# Nanobody swaps against a Flavobacteriaceae STAS/SEC14 protein

The starting design was a 124-residue nanobody modelled against a STAS/SEC14 domain-containing protein from Flavobacteriaceae. Every structure and binding outcome here came from computation, not experiment.

Target: MLTPSIHTTYLKEVLLDFGKIHIYNNFMLAEINEEIVLDMEKCAQIVNISEIYFRHKNFAYITLRRNSYSVDPIIYLEVSHIKNLKAFAIVSSKETDYYNIKIEKHFLQKPLEIFQTVPEAIAWVETIL

Starting design: QVQLVESGGGLVQAGGSLTLSCVASGRTLKYYAMGWFRQAPGKEREFVAAISWSDGSTNYADSVKGRFTISRDDAKNTVYLQMNSLKPEETAVYYCAAIFGSSLDRLRGNPSYWGQGTQVTVSS

Predicted starting complex, target first:
Amino acid sequence: MLTPSIHTTYLKEVLLDFGKIHIYNNFMLAEINEEIVLDMEKCAQIVNISEIYFRHKNFAYITLRRNSYSVDPIIYLEVSHIKNLKAFAIVSSKETDYYNIKIEKHFLQKPLEIFQTVPEAIAWVETIL
Amino acid sequence: QVQLVESGGGLVQAGGSLTLSCVASGRTLKYYAMGWFRQAPGKEREFVAAISWSDGSTNYADSVKGRFTISRDDAKNTVYLQMNSLKPEETAVYYCAAIFGSSLDRLRGNPSYWGQGTQVTVSS
């Protein structure tokens, strides 16, 4: 049986006070603004967006870290409960992000990997979805 | 870790009323959808009511509409279920449940946190 090809289809941009989310057919691509603290309230907004677009299918979250921002580690525990969130990818060229992924992997109970480019991250999440 | 503790269960005559409470600890409920489920002896757990955090939207099982009211008080980290006109078939253990975010569908389908339950017994 042939496995169908996964096609990346862009659907929509969602603007938030603290960044923007690009919605694709099987994943969200987030860009968070400089010096934001991604806390429970902000995370809840992102989760609500995922409920709108991925209610009945599996999806991945890809964060493009062009900016420096911090993440309250408690949100990783909460998003680990989201059953249809299957993969979490970080796109960054920053050395500190590569060093800090060990900490993030401790809290997040989902597959989590870091990449230099968005195409690499998309290719990886497609192997999991 | 969110801990949920129900109270207010007990014995009540058919046609009577009872208010259940669920107090959360460990985290604020402010960003959680909250709900109530029940499980009668020998039956599967079933949905009763849900309330979102974002706009206070509610959802009820058809069997309880018009008789049960869910509400929340985020300052007290508490969710309530007012049950009126109780019927004997509503005898069950009632469970409080929560999920992060505002989706009532996710709460109804697969909540992340559960309380220990409180027994409600409706005599005929």
């Amino acid at each position: 049986m042939l496995t169908p090809s996964i096609h990346t289809t862009y659907l929509k941009e969602v603007l938030l006070d603290f960044g923007k989310i690009h919605i694709y057919n099987n994943f969200m691509l987030a860009e968070i603004n400089e010096e934001i603290v991604l806390d429970m309230e902000k995370c809840a907004q992102i989760v609500n967006i995922s409920e709108i677009y991925f209610r009945h299918k599996n999806f991945a979250y890809i964060t493009l870290r062009r900016n420096s921002y911090s993440v309250d580690p408690i949100i990783y525990l909460e998003v680990s409960h989201i059953k249809n969130l299957k993969a979490f990818a970080i796109v960054s060229s920053k050395e500190t992000d590569y060093y800090n992924i060990k900490i993030e992997k401790h809290f997040l109970q989902k597959p989590l990997e870091i990449f230099q480019t968005v195409p690499e991250a998309i290719a990886w999440v497609e192997t999991i979805l | 870790q969110v801990q949920l503790v129900e109270s207010g269960g007990g014995l009540v005559q058919a046609g009577g009323s009872l208010t259940l409470s669920c107090v959360a600890s460990g985290r604020t409920l402010k960003y959680y959808a909250m709900g109530w489920f029940r499980q009668a002896p020998g039956k599967e757990r079933e949905f009763v009511a849900a309330i979102s955090w974002s706009d206070g939207s509610t959802n009820y099982a058809d069997s309880v509409k018009g008789r049960f009211t869910i509400s929340r008080d985020d300052a007290k980290n508490t969710v309530y279920l007012q049950m009126n006109s109780l019927k004997p078939e509503e005898t069950a253990v009632y469970y409080c449940a929560a999920i992060f975010g505002s989706s009532l569908d996710r709460l109804r389908g697969n909540p992340s946190y559960w309380g220990q339950g409180t027994q409600v017994t409706v005599s005929s």

Numbering runs sequentially along each chain, not by an antibody scheme. The nanobody sat on a mostly helical surface. Its CDR1 loop lay against target M40, E41, A44, I74 and E78, while W53 of CDR2 touched target A44. CDR3 placed F100 among target M40, C43, A44, V47 and E78, and also reached the polar target residues N48, E51, R55, H81 and K83.

Each trial applied swaps to the template, meaning the best nanobody so far, and was compared with it.

## 1. S103L/D105E

In CDR3, S103 touched and hydrogen-bonded to target E51, and D105 formed a salt bridge with target R55. Predicted affinity rose, and the double swap became the template.

L103 lay against target N48, E51 and I52, while E105 kept the bridge and also rested on target R55. Binder S102 traded a backbone hydrogen bond to target N48 for a bond to target E51, and binder R106 gained one to target N84. The larger side chains may have covered more surface, but neither can be credited alone.

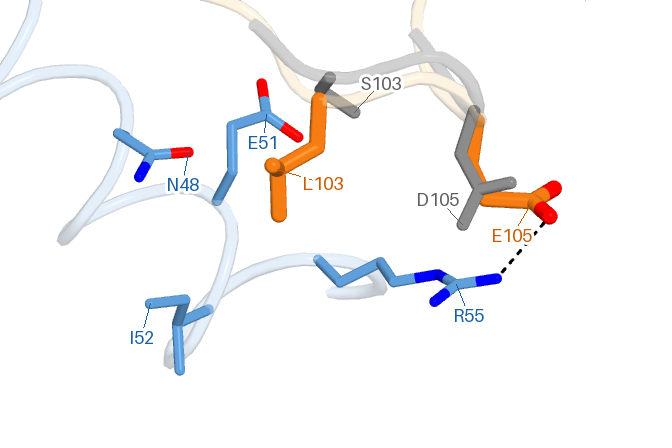
S103L/D105E is shown beside target N48, E51, I52 and R55, with old side chains gray, new ones orange and target residues blue. These views use one predicted model apiece and draw its polar contacts as dashes; a bond that most other predictions lack is treated as absent in the text.

## 2. L103I

L103 spanned target N48, E51 and I52. Its isomer underperformed badly in silico.

I103 touched target E51 and R55 and made a backbone hydrogen bond to that glutamate, but lost target N48 and I52. Branching next to the backbone probably fitted this helix less well.

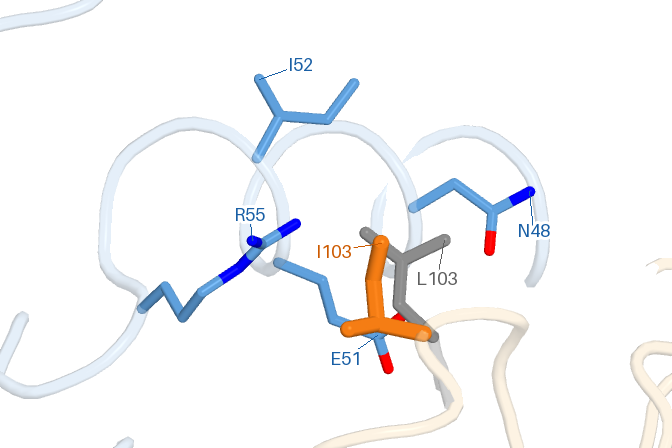
L103I is shown with target N48, E51, I52 and R55.

## 3. Y31L

Y31 of CDR1 rested on target M40, E41 and A44. The variant was inferior by the score and was dropped.

Leucine reached the same residues, but binder Y32 lost target M40 and binder W53 lost target A44. Binder S102 exchanged a bond to target E51 for a backbone bond to target N48. The aromatic ring may have helped seat its neighbours.

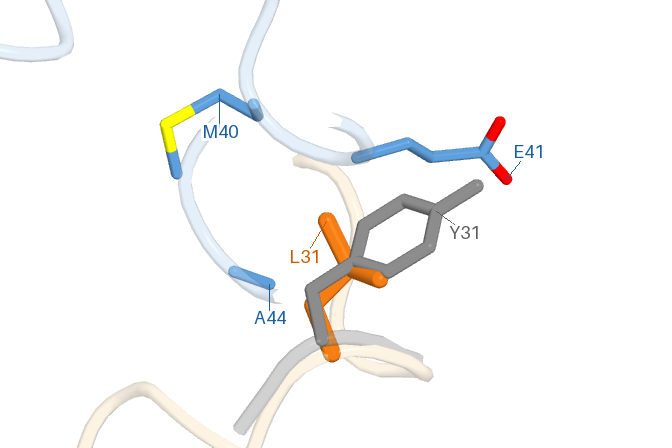
Y31L is shown with target M40, E41 and A44.

## 4. Y32G/L103T

Y32 of CDR1 touched target M40 and E78 and hydrogen-bonded to the latter; L103 covered target N48, E51 and I52. By the model, this variant was far less likely to bind.

No reliable binding arrangement emerged. Both swaps removed nonpolar surface, and glycine may have loosened CDR1, but their effects could not be separated.

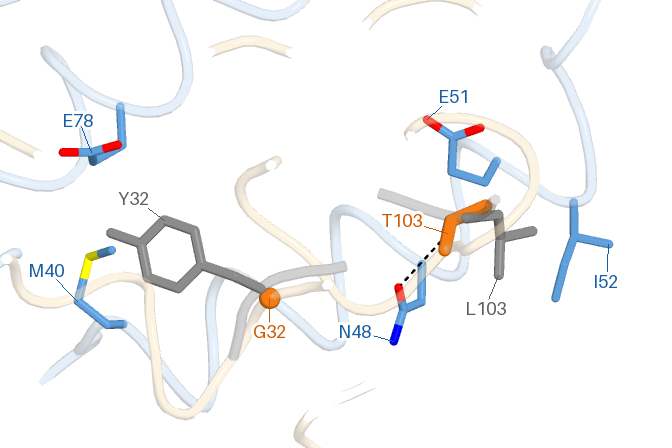
Y32G/L103T is shown with target M40, N48, E51, I52 and E78.

## 5. L103R

The template still had leucine against target N48, E51 and I52. With arginine there, predicted affinity fell steeply.

Of those partners, R103 kept only target E51, and its positive charge lay near target R55. Repulsion probably compounded the loss of leucine's fit.

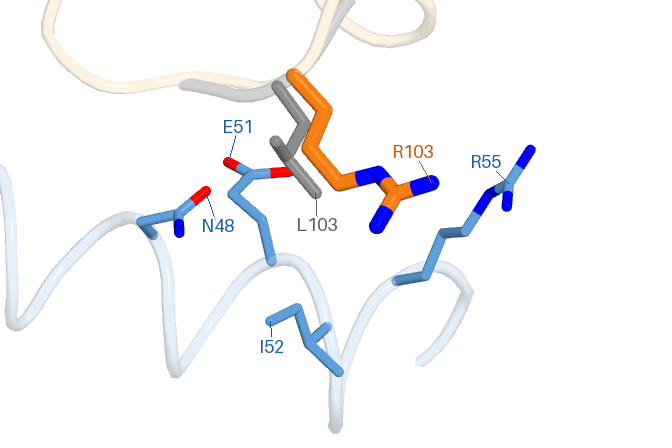
L103R is shown with target N48, E51, I52 and R55.

## 6. N110Y

N110 of CDR3 leaned on K83 in a target loop. The swap outperformed the template in silico and was carried forward.

Y110 had the same partner. A broad ring may cover lysine's hydrocarbon stem better than a small amide does, although the contacts did not establish this.

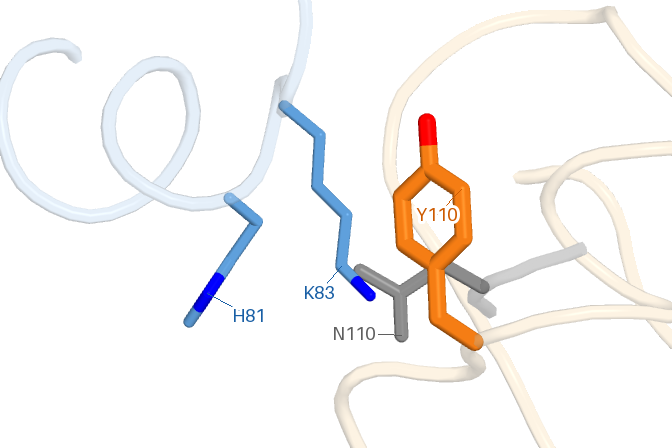
N110Y is shown with target H81 and K83.

## 7. S102M

S102 of CDR3 hydrogen-bonded to target E51 through both side chain and backbone. The variant was expected to be a much weaker binder.

M102 rested on target N48 and made neither bond. Binder R106 gained close contact with target E51 and binder Y113 bonded to target H81, while binder W53 lost target A44. The gains apparently could not replace a small donor beside the glutamate.

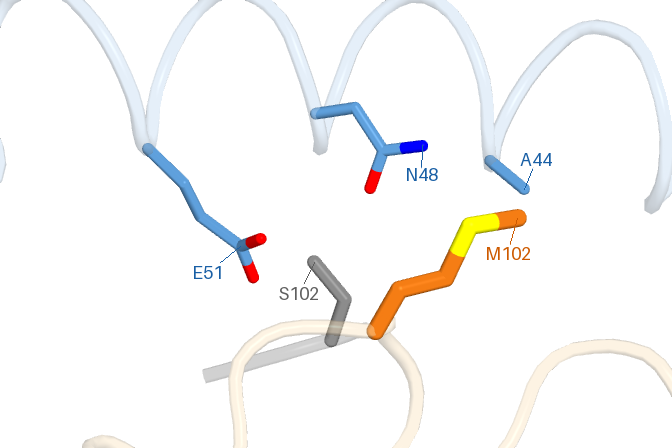
S102M is shown with target A44, N48 and E51.

## 8. Y110F

Y110 lay against target K83. Predicted affinity fell when its hydroxyl was removed, so tyrosine stayed.

F110 still touched that lysine, leaving the difference unexplained by contacts. A ring with a polar tip may better suit this charged neighbourhood.

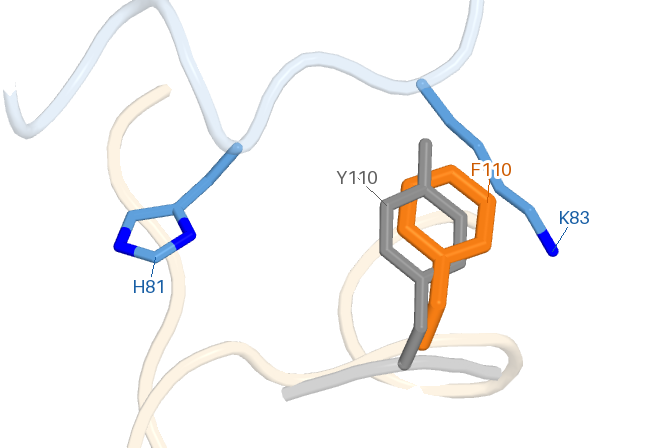
Y110F is shown with target H81 and K83.

## 9. F100Y/Y110F

F100 nestled among target M40, C43, A44, V47 and E78, and Y110 touched target K83. By the score, the pair was far inferior.

Both rings kept their partners, and Y100 added hydrogen bonds to the backbone of target M40 and A44. Since Y110F alone had cost less, F100Y probably added to the damage. Burying a hydroxyl in a largely nonpolar site can cost more than its bonds repay.

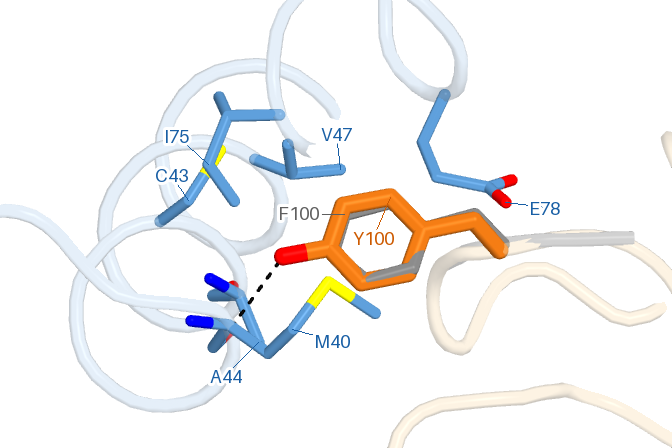
F100Y is shown with target M40, C43, A44, V47, I75 and E78.

## 10. Y113N

Y113 of CDR3 lay on target E78 and H81 and hydrogen-bonded to the glutamate. The swap sent predicted affinity sharply down.

N113 made no lasting contact, and the nanobody shifted on the target. Asparagine was probably too short to replace either the ring or its hydroxyl.

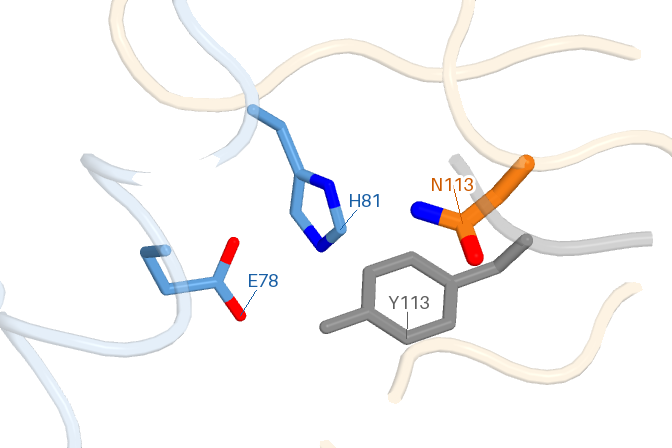
Y113N is shown with target E78 and H81.

## 11. R106A

R106 of CDR3 formed a salt bridge with target E51 and a hydrogen bond with target N84. The model rated the alanine variant much less likely to bind.

A106 held no consistent contact. Arginine's charge and reach had presumably let it engage a target helix and loop together.

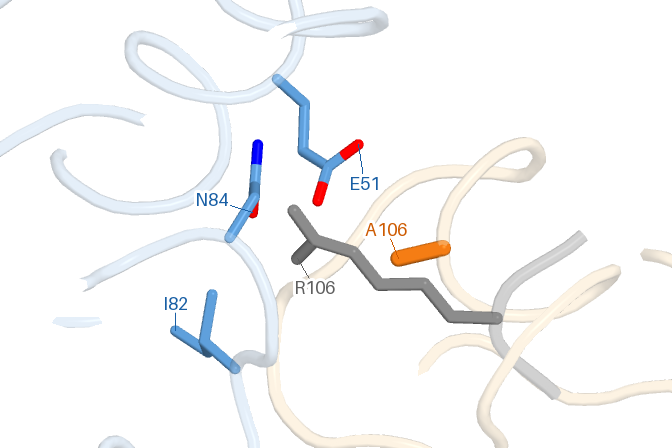
R106A is shown with target E51, I82 and N84.

## 12. G101S

G101 of CDR3 only grazed target V47 and E51. Serine was superior by the score and entered the template.

S101 hydrogen-bonded to target E51, although binder F100 lost contact with target V47. Another small donor to the carboxylate seemingly outweighed that loss.

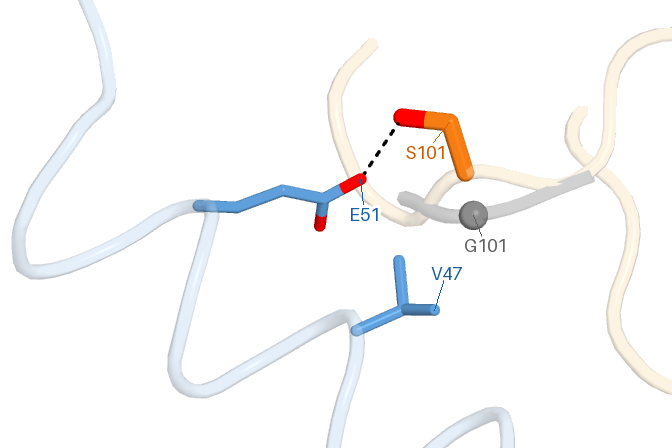
G101S is shown with target V47 and E51.

## 13. S101Y

S101 offered its hydroxyl to target E51. In silico, tyrosine underperformed by a wide margin.

The model could not place this nanobody with confidence. A position that had accommodated glycine and serine probably lacked room for a ring.

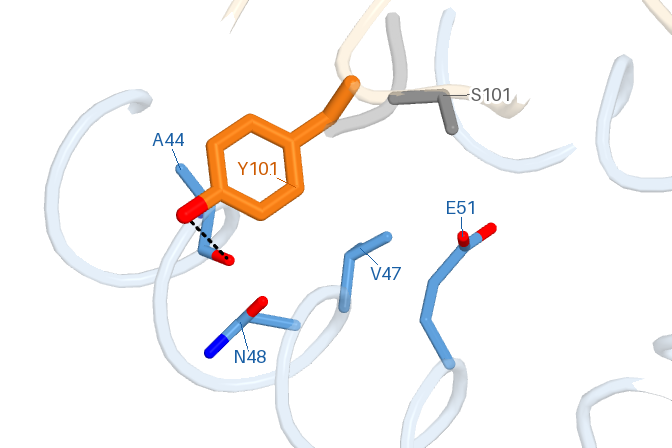
S101Y is shown with target A44, V47, N48 and E51.

## 14. G109D

G109 of CDR3 had no persistent partner on the target. Predicted affinity was essentially unchanged, and the template kept glycine.

D109 found no partner either, suggesting that this position lay outside the working interface.

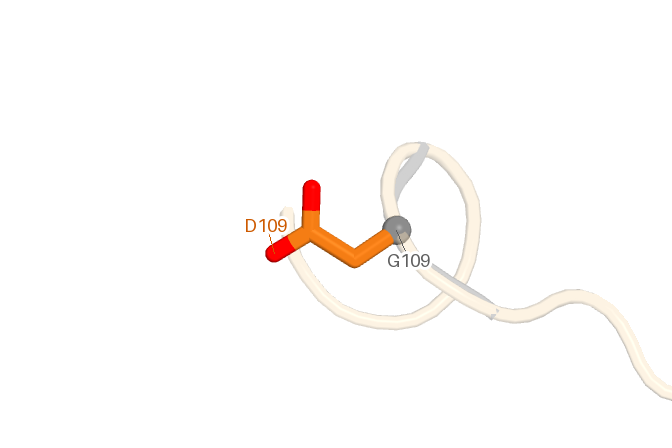
G109D is shown with no target residue near enough to draw.

## 15. R27W/Y31L

In CDR1, R27 touched target I74 and E78 and formed a salt bridge with the latter; Y31 covered target M40, E41 and A44. A far weaker binder was expected from these swaps.

The modelled complex was too uncertain to assign contacts. Y31L alone had been less harmful, so the lost charge or added bulk at position 27 probably contributed.

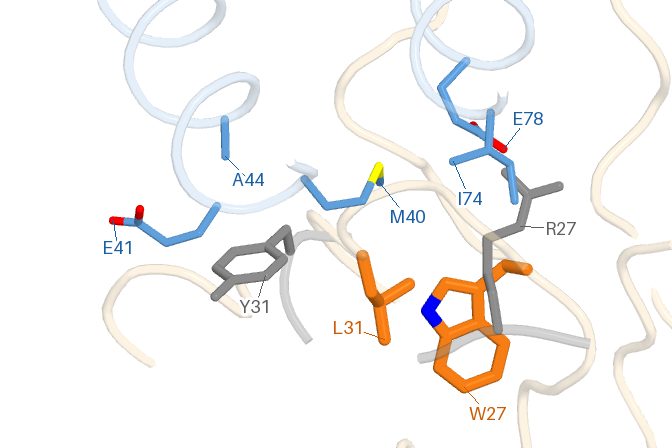
R27W/Y31L is laid onto the earlier design's pose, with target M40, E41, A44, I74 and E78.

## 16. Y32R

Y32 sat against target M40 and E78, hydrogen-bonding to the glutamate. Predicted affinity fell heavily.

No dependable placement was found. Although arginine can pair with glutamate, it probably could not reproduce the ring's fit against target M40.

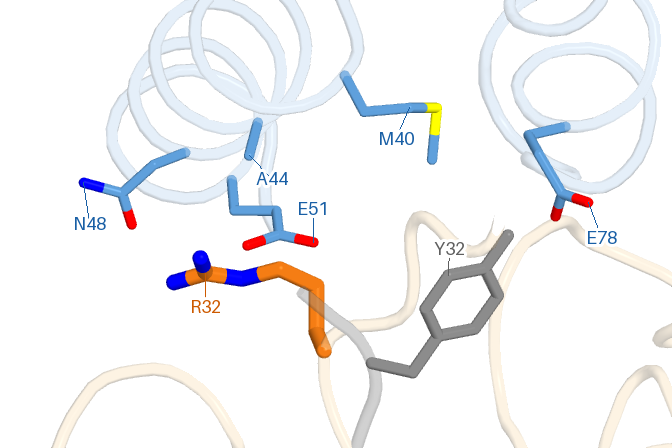
Y32R is laid onto the earlier design's pose, with target M40, A44, N48, E51 and E78.

## The resulting design

The best design carried G101S/S103L/D105E/N110Y. It far outperformed the start in silico, and its interface was predicted with confidence.

Final design: QVQLVESGGGLVQAGGSLTLSCVASGRTLKYYAMGWFRQAPGKEREFVAAISWSDGSTNYADSVKGRFTISRDDAKNTVYLQMNSLKPEETAVYYCAAIFSSLLERLRGYPSYWGQGTQVTVSS

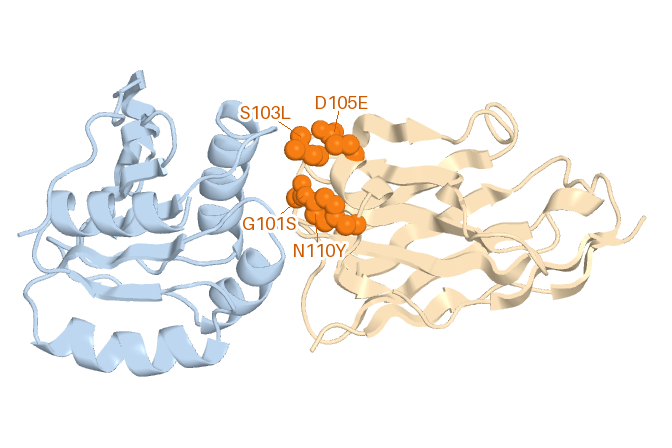
The whole final complex is shown with the target pale blue, the binder pale orange and the changed side chains as orange spheres.

## What this target wants

The predictions favored aromatic binder residues across the helices: F100 and Y31 against target M40 and A44, with Y32 and Y113 hydrogen-bonding to target E78. Binder R27 supplied that glutamate's countercharge, though it was never swapped alone.

Around target E51, they favored small hydroxyl donors at binder positions 101 and 102 and arginine at 106. Leucine did best at binder position 103, ending against target E51 and R55; it arrived with E105, which bridged to target R55. Against target K83, tyrosine at binder position 110 scored above both asparagine and phenylalanine.

On the binder, the predictions argued against bulk at 101 or 102, isoleucine or positive charge at 103, removing the rings at 31, 32 or 113, truncating R106, and probably a hydroxyl on F100.